# Mutating a nanobody against a Bacillus DUF1797 family protein

The target is a DUF1797 family protein from Bacillus.

Target sequence: MSLDHMRTMLTTIQEYPNCEISLTFNDDDQQPVLYVCYKENLFEVIHARTQAVDTFYTIESTIKAIDKELNSNLQKNL

Starting nanobody, numbered sequentially along the chain: QVQLVESGGGLVQPGRSLRLSCAASGYHLADSPTAWYRQAPGKQRELVASIFDEGGFIYADSVKGRFTISRDNGKNTVYLQMNSLKPEDTAVYYCNVIDEDYWGQGTQVTVSS

Predicted starting complex, target first:
């Protein structure tokens, strides 16, 4: 996943507040790893397996959180 | 010249399935995120699903779990598998290349008893 694609995805969901749309990030086996949506000026990053929710205020902090989780699954270098 | 051609629409009963196709010429769909939008009469066009790469997707909450976007790079085609169709899914469905703002002509989906 390129950094530019991540920025485009996050910018897109910012335009649909209240989690009207959500991102899904899958691993190489097509299993969901993360869901991301935008609500109340925060990005909510939801871990698919545990259902734990982390929140982030900025696109850049959200990208870092996504990249950290996906590094064990997708090998994206940005 | 870039062309996007949607197909696979039709009239179906509620609960049935359709698969939409968006075939591209003059552009490689793998190079940019591709989306499906829909527009019902009298409503604004709304995002339904996007595919960014093989591991990154966007879905509208109203279609999550029912619709699946996919891409076949060998056919330069993006698909929208639409299961458990409802009357509120009735719309013209458009294929769009997000970064380049290319649009197709649309394909009509009508879900009614």
């Amino acid at each position: 996943m390129s950094l530019d694609h991540m920025r485009t995805m996050l910018t897109t969901i910012q335009e649909y507040p209240n989690c009207e749309i959500s991102l899904t990030f899958n691993d190489d086996d097509q299993q969901p790893v993360l869901y991301v949506c935008y609500k109340e000026n925060l990005f909510e990053v939801i871990h698919a397996r545990t259902q734990a929710v982390d929140t982030f205020y900025t696109i850049e902090s959200t990208i870092k959180a996504i990249d950290k989780e996906l590094n064990s699954n997708l090998q994206k270098n940005l | 010249q870039v062309q996007l051609v949607e197909s696979g629409g039709g009239l179906v009963q509620p609960g049935r399935s359709l698969r939409l196709s968006c075939a591209a010429s003059g552009y490689h769909l793998a190079d940019s995120p591709t989306a499906w939008y829909r527009q019902a009469p009298g409503k604004q066009r709304e995002l339904v699903a996007s595919i960014f790469d093989e591991g990154g997707f966007i879905y509208a909450d109203s279609v999550k779990g029912r619709f699946t976007i996919s891409r076949d790079n060998g056919k330069n085609t993006v698909y929208l598998q639409m299961n458990s169709l409802k009357p509120e899914d009735t719309a013209v469905y458009y294929c769009n290349v997000i970064d380049e703002d290319y649009w197709g002509q649309g394909t009509q989906v009508t879900v009614s008893s």

Every structure and every effect on binding described here comes from computation, not measurement.

## Proline 33 to arginine

In the starting nanobody, our first template, Pro33 of CDR1 rests against the target's His5. What happens when it becomes arginine?

Predicted affinity is much lower, and the template stays. No reliable complex emerges, perhaps because a long, charged side chain fits poorly where a compact ring meets the target's helix.

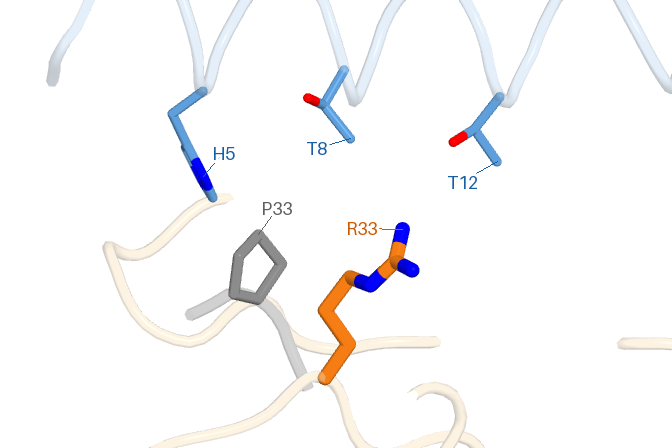
Proline 33 to arginine beside His5, Thr8 and Thr12, with the old side chain gray, the new one orange and target residues blue. The close-ups each come from a single predicted structure, whose polar contacts are dashed; the description keeps to bonds found in a majority of the models.

## Proline 33 to histidine

How does histidine fare in place of the same proline, next to the target's His5?

It is predicted to diminish binding, though less than arginine. The pose is again uncertain. Both replacements are larger and more polar than proline, whose size or rigidity may matter here.

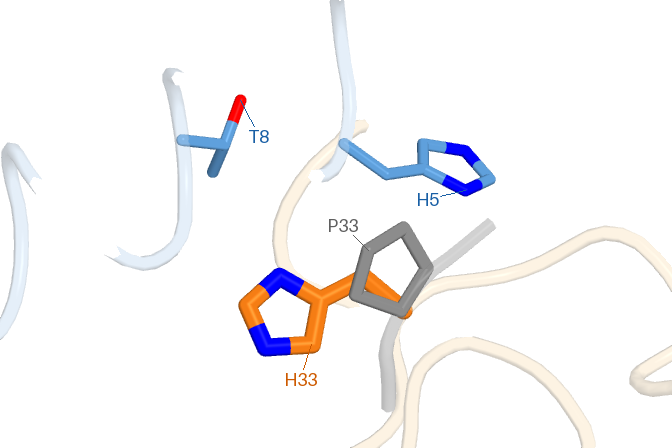
Proline 33 to histidine, with the target's His5 and Thr8.

## Phenylalanine 52 to glutamine, aspartate 99 to lysine

Phe52 in CDR2 lies against the target's helical His5, Thr8 and Met9, while Asp99 in CDR3 grazes Thr8. What do glutamine and lysine do in their places?

The pair is predicted to be very damaging, and neither is kept. The nanobody cannot be placed with confidence. Losing the ring, reversing the charge or both could be responsible.

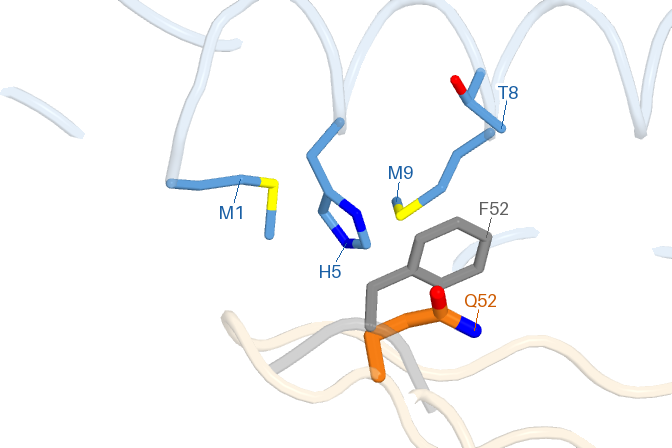
Phenylalanine 52 to glutamine, with the target's Met1, His5, Thr8 and Met9.

## Phenylalanine 57 to tyrosine

Phe57 in CDR2 makes a backbone hydrogen bond with the target's Thr24 and leans on Asn26. What does tyrosine's added hydroxyl change?

It is predicted to boost binding, and this design becomes the template. Tyr57 makes the same contacts, so they do not explain the gain, although a hydroxyl plausibly suits these polar neighbors.

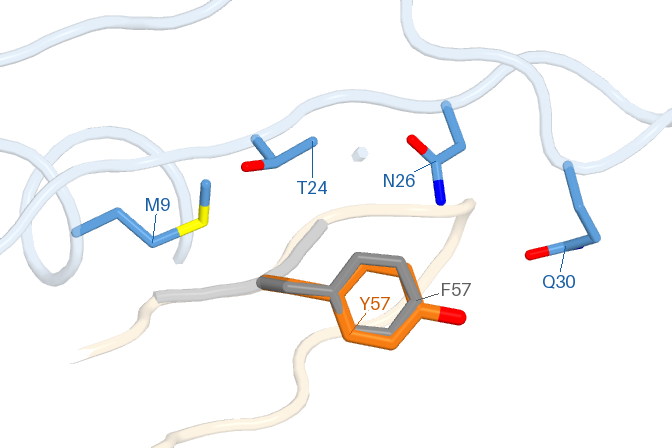
Phenylalanine 57 to tyrosine, with the target's Thr24, Asn26 and Gln30.

## Tyrosine 57 to arginine

Tyr57 now pairs with the target's Thr24 and covers Asn26. How does arginine compare?

The design is far inferior by the score, so tyrosine remains. With no trustworthy pose to inspect, one can only suspect that a flexible, charged chain is a poor substitute for the ring.

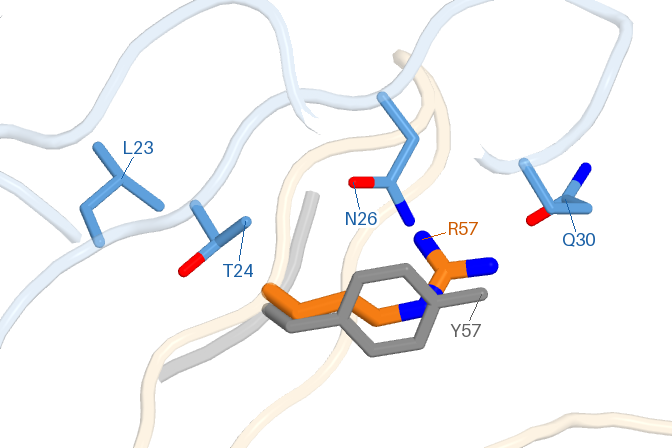
Tyrosine 57 to arginine, with the target's Leu23, Thr24, Asn26 and Gln30.

## Glycine 56 to leucine, tyrosine 59 to glutamate

In CDR2, Gly56 only brushes the target's Met1, Met9, Thr24 and Phe25, and Tyr59 bonds backbone to backbone with Ser22. What follows from leucine at 56 and glutamate at 59?

Predicted affinity is lower, and both mutations are dropped. Leu56 reaches the target's Met1, Met9, Leu23 and Phe25, and Glu59 keeps the backbone bond, but the binder's Asp53 and Glu54 lose hydrogen bonds to His5 and Met1, respectively. Either mutation could carry the cost.

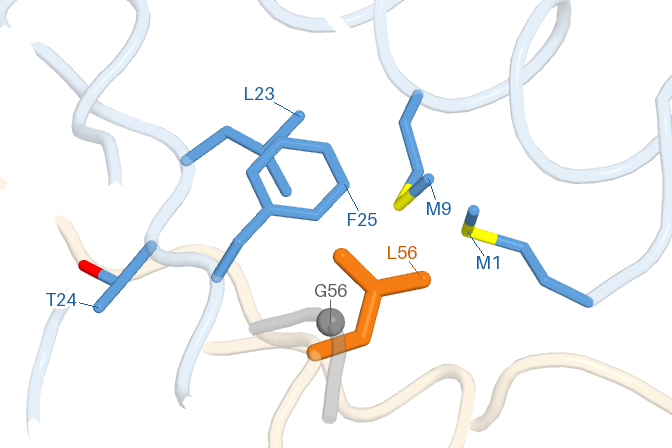
Glycine 56 to leucine, with the target's Met1, Met9, Leu23 and Phe25.

## Phenylalanine 52 to tyrosine

Phe52 sits on the target's His5, Thr8 and Met9. What if it becomes tyrosine?

The mutation is predicted to be advantageous and joins Tyr57 in the template. The ring keeps its partners. Elsewhere, the binder's Tyr57 gains a hydrogen bond to Gln30 and its Asp99 settles against His5, while Asp53 loses its bond to His5. The benefit may come from a small adjustment of the whole interface.

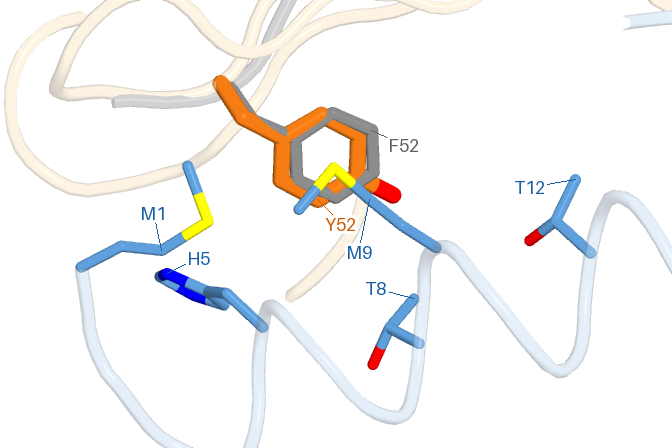
Phenylalanine 52 to tyrosine, with the target's His5, Thr8, Met9 and Thr12.

## Tyrosine 52 to aspartate

What does aspartate do in place of Tyr52, whose ring covers the target's His5, Thr8 and Met9?

It is predicted to diminish binding sharply and is discarded. The modelled arrangement is unreliable. A short carboxylate probably cannot cover this helix surface, and burying a charge beside methionine is costly.

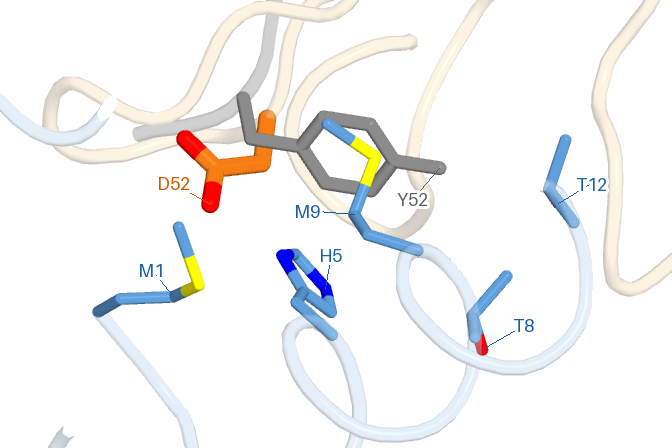
Tyrosine 52 to aspartate, with the target's Met1, His5, Thr8 and Met9.

## Isoleucine 58 to phenylalanine

Ile58 in CDR2 nestles between the target's helix (Met9, Thr12) and strand (Ile21, Leu23). How does phenylalanine fare there?

Predicted affinity is far lower, so isoleucine stays. No convincing pose is found. Both side chains are hydrophobic, which suggests that the ring has the wrong size or shape for this groove.

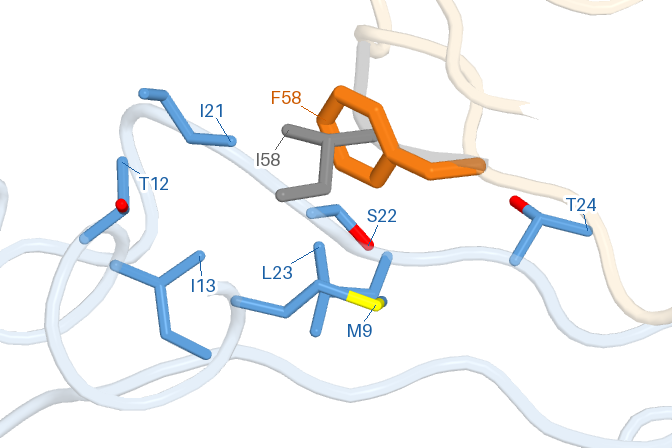
Isoleucine 58 to phenylalanine, with the target's Met9, Thr12, Ile21 and Leu23.

## Glutamate 54 to threonine

Glu54 in CDR2 touches the target's Met1. What is the effect of threonine?

The design is inferior by the score and is set aside. Thr54 still touches Met1, but the binder's Tyr57 loses its bond to Gln30 and its Asp99 no longer packs against His5. The cost may therefore be indirect.

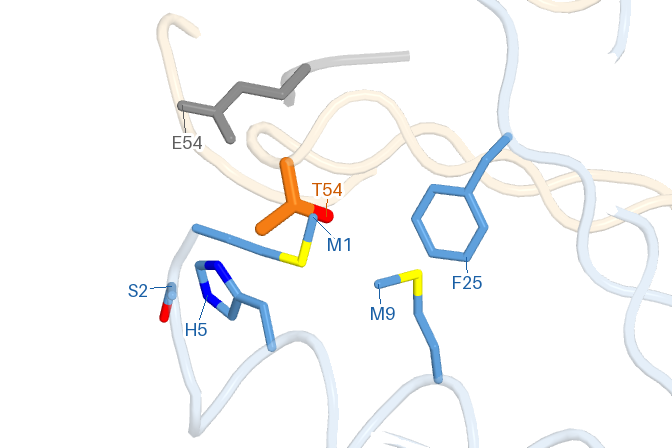
Glutamate 54 to threonine, with the target's Met1, Ser2 and His5.

## Glycine 55 to histidine, glycine 56 to tyrosine

In CDR2, Gly55 shares a backbone hydrogen bond with the target's Asn26, and Gly56 skims Met1, Thr24 and Phe25. What happens with histidine at 55 and tyrosine at 56?

Together they are predicted to boost binding greatly, and both enter the template. His55 keeps the backbone bond, lies against the target's Phe25, Asp27 and Asp28, and adds hydrogen bonds to Asp28 and the Asn26 backbone. Tyr56 fills a hydrophobic patch formed by Met1, Met6, Met9, Leu23 and Phe25.

The binder's Asp53 and Glu54 also gain bonds to Met1 and Gln30, respectively, though its Lys64 loses one to Ser22. The new rings seem to occupy space the glycines left empty, but this design cannot divide the credit.

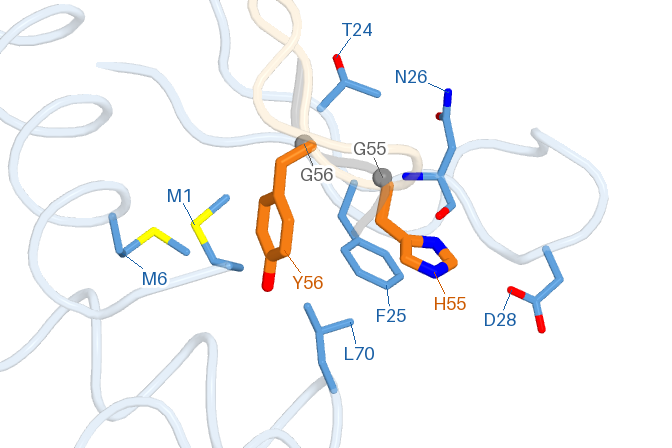
Glycine 55 to histidine and glycine 56 to tyrosine, with the target's Met1, Met6, Phe25, Asn26 and Asp28.

## Histidine 55 to leucine

His55 contacts the target from Phe25 through Asp28, with hydrogen bonds to Asn26 and Asp28. How does leucine compare?

It is predicted to be highly damaging, and histidine is retained. Leu55 holds only Asn26, through packing and the backbone bond, while the binder's Tyr56 slips off Met6 and Leu23. The target's acidic loop appears to favor a hydrogen-bonding side chain.

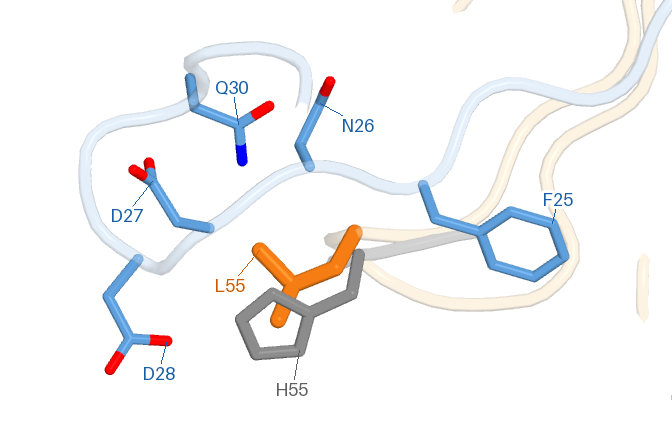
Histidine 55 to leucine, with the target's Phe25, Asn26, Asp27 and Asp28.

## Tyrosine 52 to histidine, tyrosine 56 to phenylalanine

Tyr52 meets the target's Met1, His5, Thr8 and Met9, and Tyr56 occupies the patch around Met6 and Phe25. What do histidine at 52 and phenylalanine at 56 bring?

Predicted affinity is much lower, so both tyrosines stay. His52 bonds to the target's His5 but no longer packs against Met1 or Thr8, and the binder's framework Leu47 loses hold of Tyr16. Phe56 keeps its patch and adds Leu70. That makes position 52 the likelier cause, though neither mutation is tested alone.

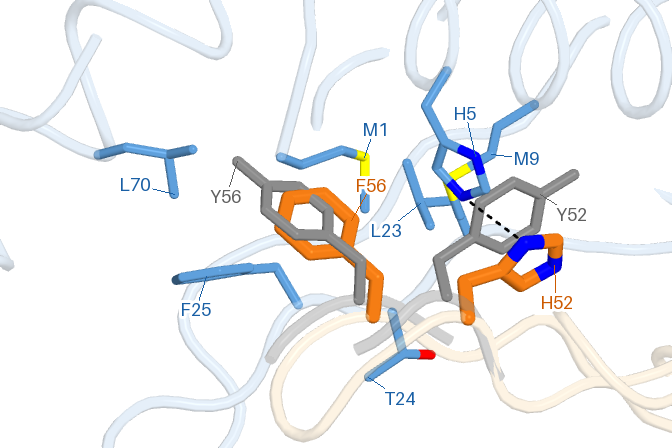
Tyrosine 52 to histidine and tyrosine 56 to phenylalanine, with the target's Met1, His5, Met9, Phe25 and Leu70.

## Glutamate 54 to isoleucine, isoleucine 98 to leucine

Glu54 bonds through its backbone to the target's Gln30, and Ile98 in CDR3 makes glancing contact with Thr8. How do isoleucine at 54 and leucine at 98 perform?

The pair is predicted to diminish binding and is not adopted. Both positions keep their contacts, while the binder's Asp53 loses its bond to Met1. The contacts offer little further explanation.

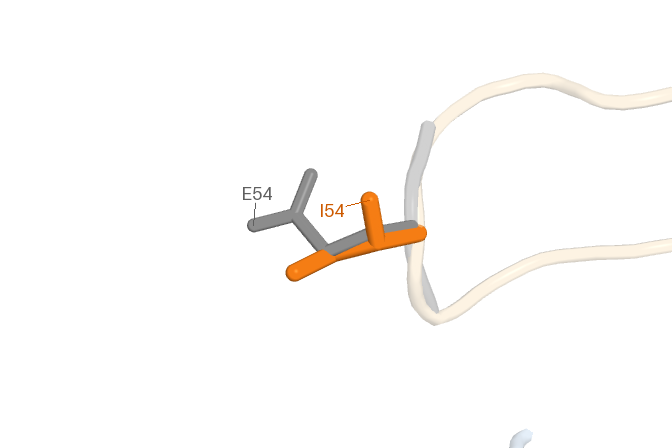
Glutamate 54 to isoleucine, with no target residue near enough to be drawn.

## Tyrosine 52 to methionine, tyrosine 59 to serine

Tyr52 spans the target's Met1, His5, Thr8 and Met9, and Tyr59 pairs with the Ser22 backbone. What if they become methionine and serine, respectively?

The design is markedly inferior by the score, and the template stands. Met52 misses the target's Thr8, Ser59 keeps the backbone bond, and the binder's Tyr56 loses Leu23. Poorer coverage of the helix may contribute, but so may removing the ring at 59.

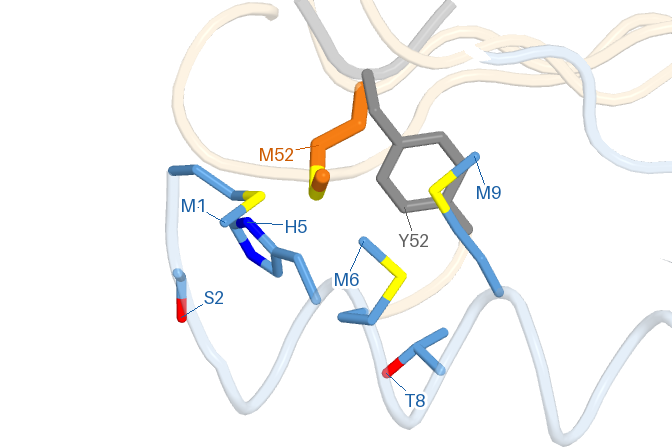
Tyrosine 52 to methionine, with the target's Met1, His5, Thr8 and Met9.

## Tyrosine 57 to leucine

Tyr57 pairs with the target's Thr24, rests on Asn26 and bonds to Gln30. What does leucine do here?

Predicted affinity is lower, and tyrosine is kept. Leu57 retains only the backbone bond to Thr24. It lacks both the flat ring and the hydroxyl, which probably accounts for the lost contacts with Asn26 and Gln30.

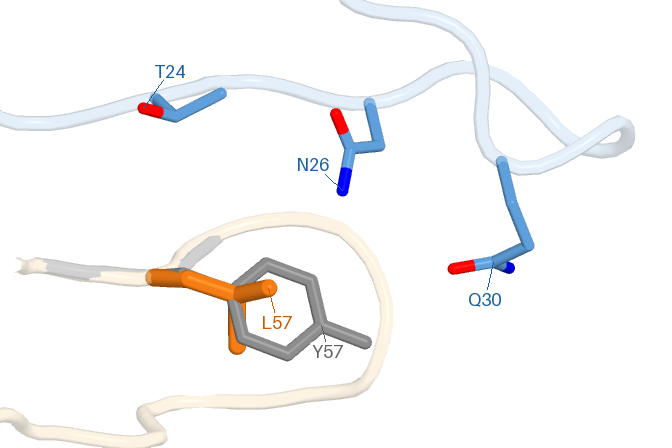
Tyrosine 57 to leucine, with the target's Thr24, Asn26 and Gln30.

## Tyrosine 56 to glutamine

Tyr56 packs among the target's Met1, Met6, Met9, Leu23 and Phe25. How does glutamine fare?

This mutation is predicted to be damaging and is left out. Gln56 loses Met6 and Leu23, and the binder's neighboring His55 loses Phe25 and a bond to Asn26. A large ring seems to fill the patch better and may also brace its neighbor.

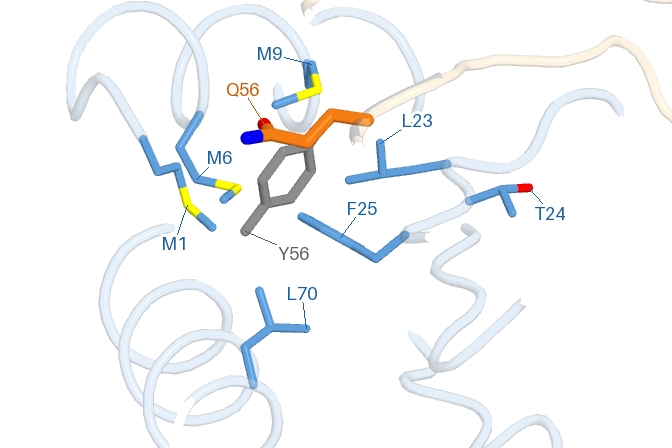
Tyrosine 56 to glutamine, with the target's Met1, Met6, Met9, Leu23 and Phe25.

## Tyrosine 56 to alanine, tyrosine 57 to glutamine

Tyr56 fills the target's methionine-rich patch, while Tyr57 engages Thr24, Asn26 and Gln30. What results from alanine at 56 and glutamine at 57?

The design is inferior by the score, so neither mutation carries forward. Ala56 reaches only the target's Met9 and Phe25. Gln57 keeps the Thr24 bond and bonds to Asn26, but loses Gln30. Reduced packing at both positions probably contributes.

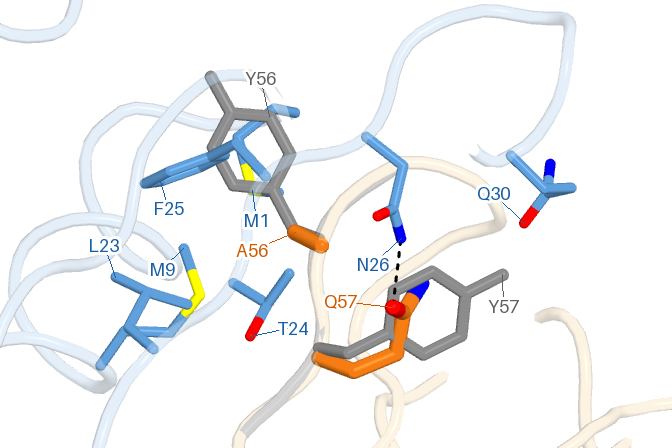
Tyrosine 56 to alanine and tyrosine 57 to glutamine, with the target's Met9, Phe25, Asn26 and Gln30.

## Tyrosine 57 to histidine

How does histidine compare with Tyr57, which contacts the target's Thr24, Asn26 and Gln30?

It is predicted to diminish binding, leaving the template unchanged. His57 keeps the Thr24 bond and bonds to Asn26, but gives up the packing on Asn26 and the link to Gln30. The smaller ring may lack tyrosine's reach.

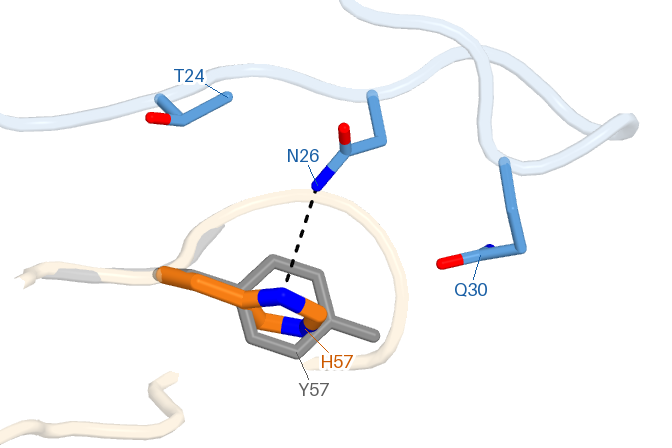
Tyrosine 57 to histidine, with the target's Thr24, Asn26 and Gln30.

## The resulting nanobody

The best design overall carries Tyr52, His55, Tyr56 and Tyr57, all in CDR2. Its predicted affinity is far higher than the starting nanobody's, and its interface is modelled with confidence.

Final sequence: QVQLVESGGGLVQPGRSLRLSCAASGYHLADSPTAWYRQAPGKQRELVASIYDEHYYIYADSVKGRFTISRDNGKNTVYLQMNSLKPEDTAVYYCNVIDEDYWGQGTQVTVSS

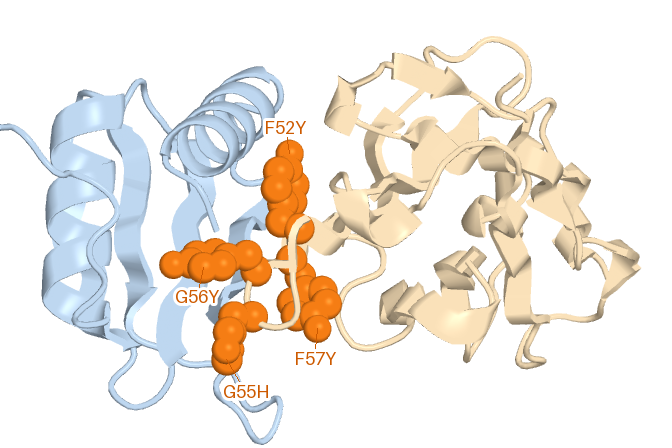
The whole final complex, with the target pale blue, the binder pale orange and the side chains that differ from the start as orange spheres.

## What this target wants from a binder

The predictions favor a CDR2 that runs along the target's strand, with binder positions 55, 57 and 59 and framework Asp61 making backbone bonds to Asn26, Thr24, Ser22 and Glu20. These bonds often survive mutations that lower predicted affinity, so side chains matter too.

On the binder, the predictions favor tyrosine at 52 to cover the target's helix, histidine at 55 to bond with its acidic loop, a large aromatic ring at 56 for the methionine-rich patch, tyrosine at 57 beside Asn26 and Gln30, and isoleucine at 58 between helix and strand.

They disfavor arginine or histidine at 33, aspartate at 52, threonine at 54, leucine at 55, glutamine at 56, phenylalanine at 58, and arginine, leucine or histidine at 57. Positions 59, 98 and 99 change only in paired mutations, so their own preferences remain open.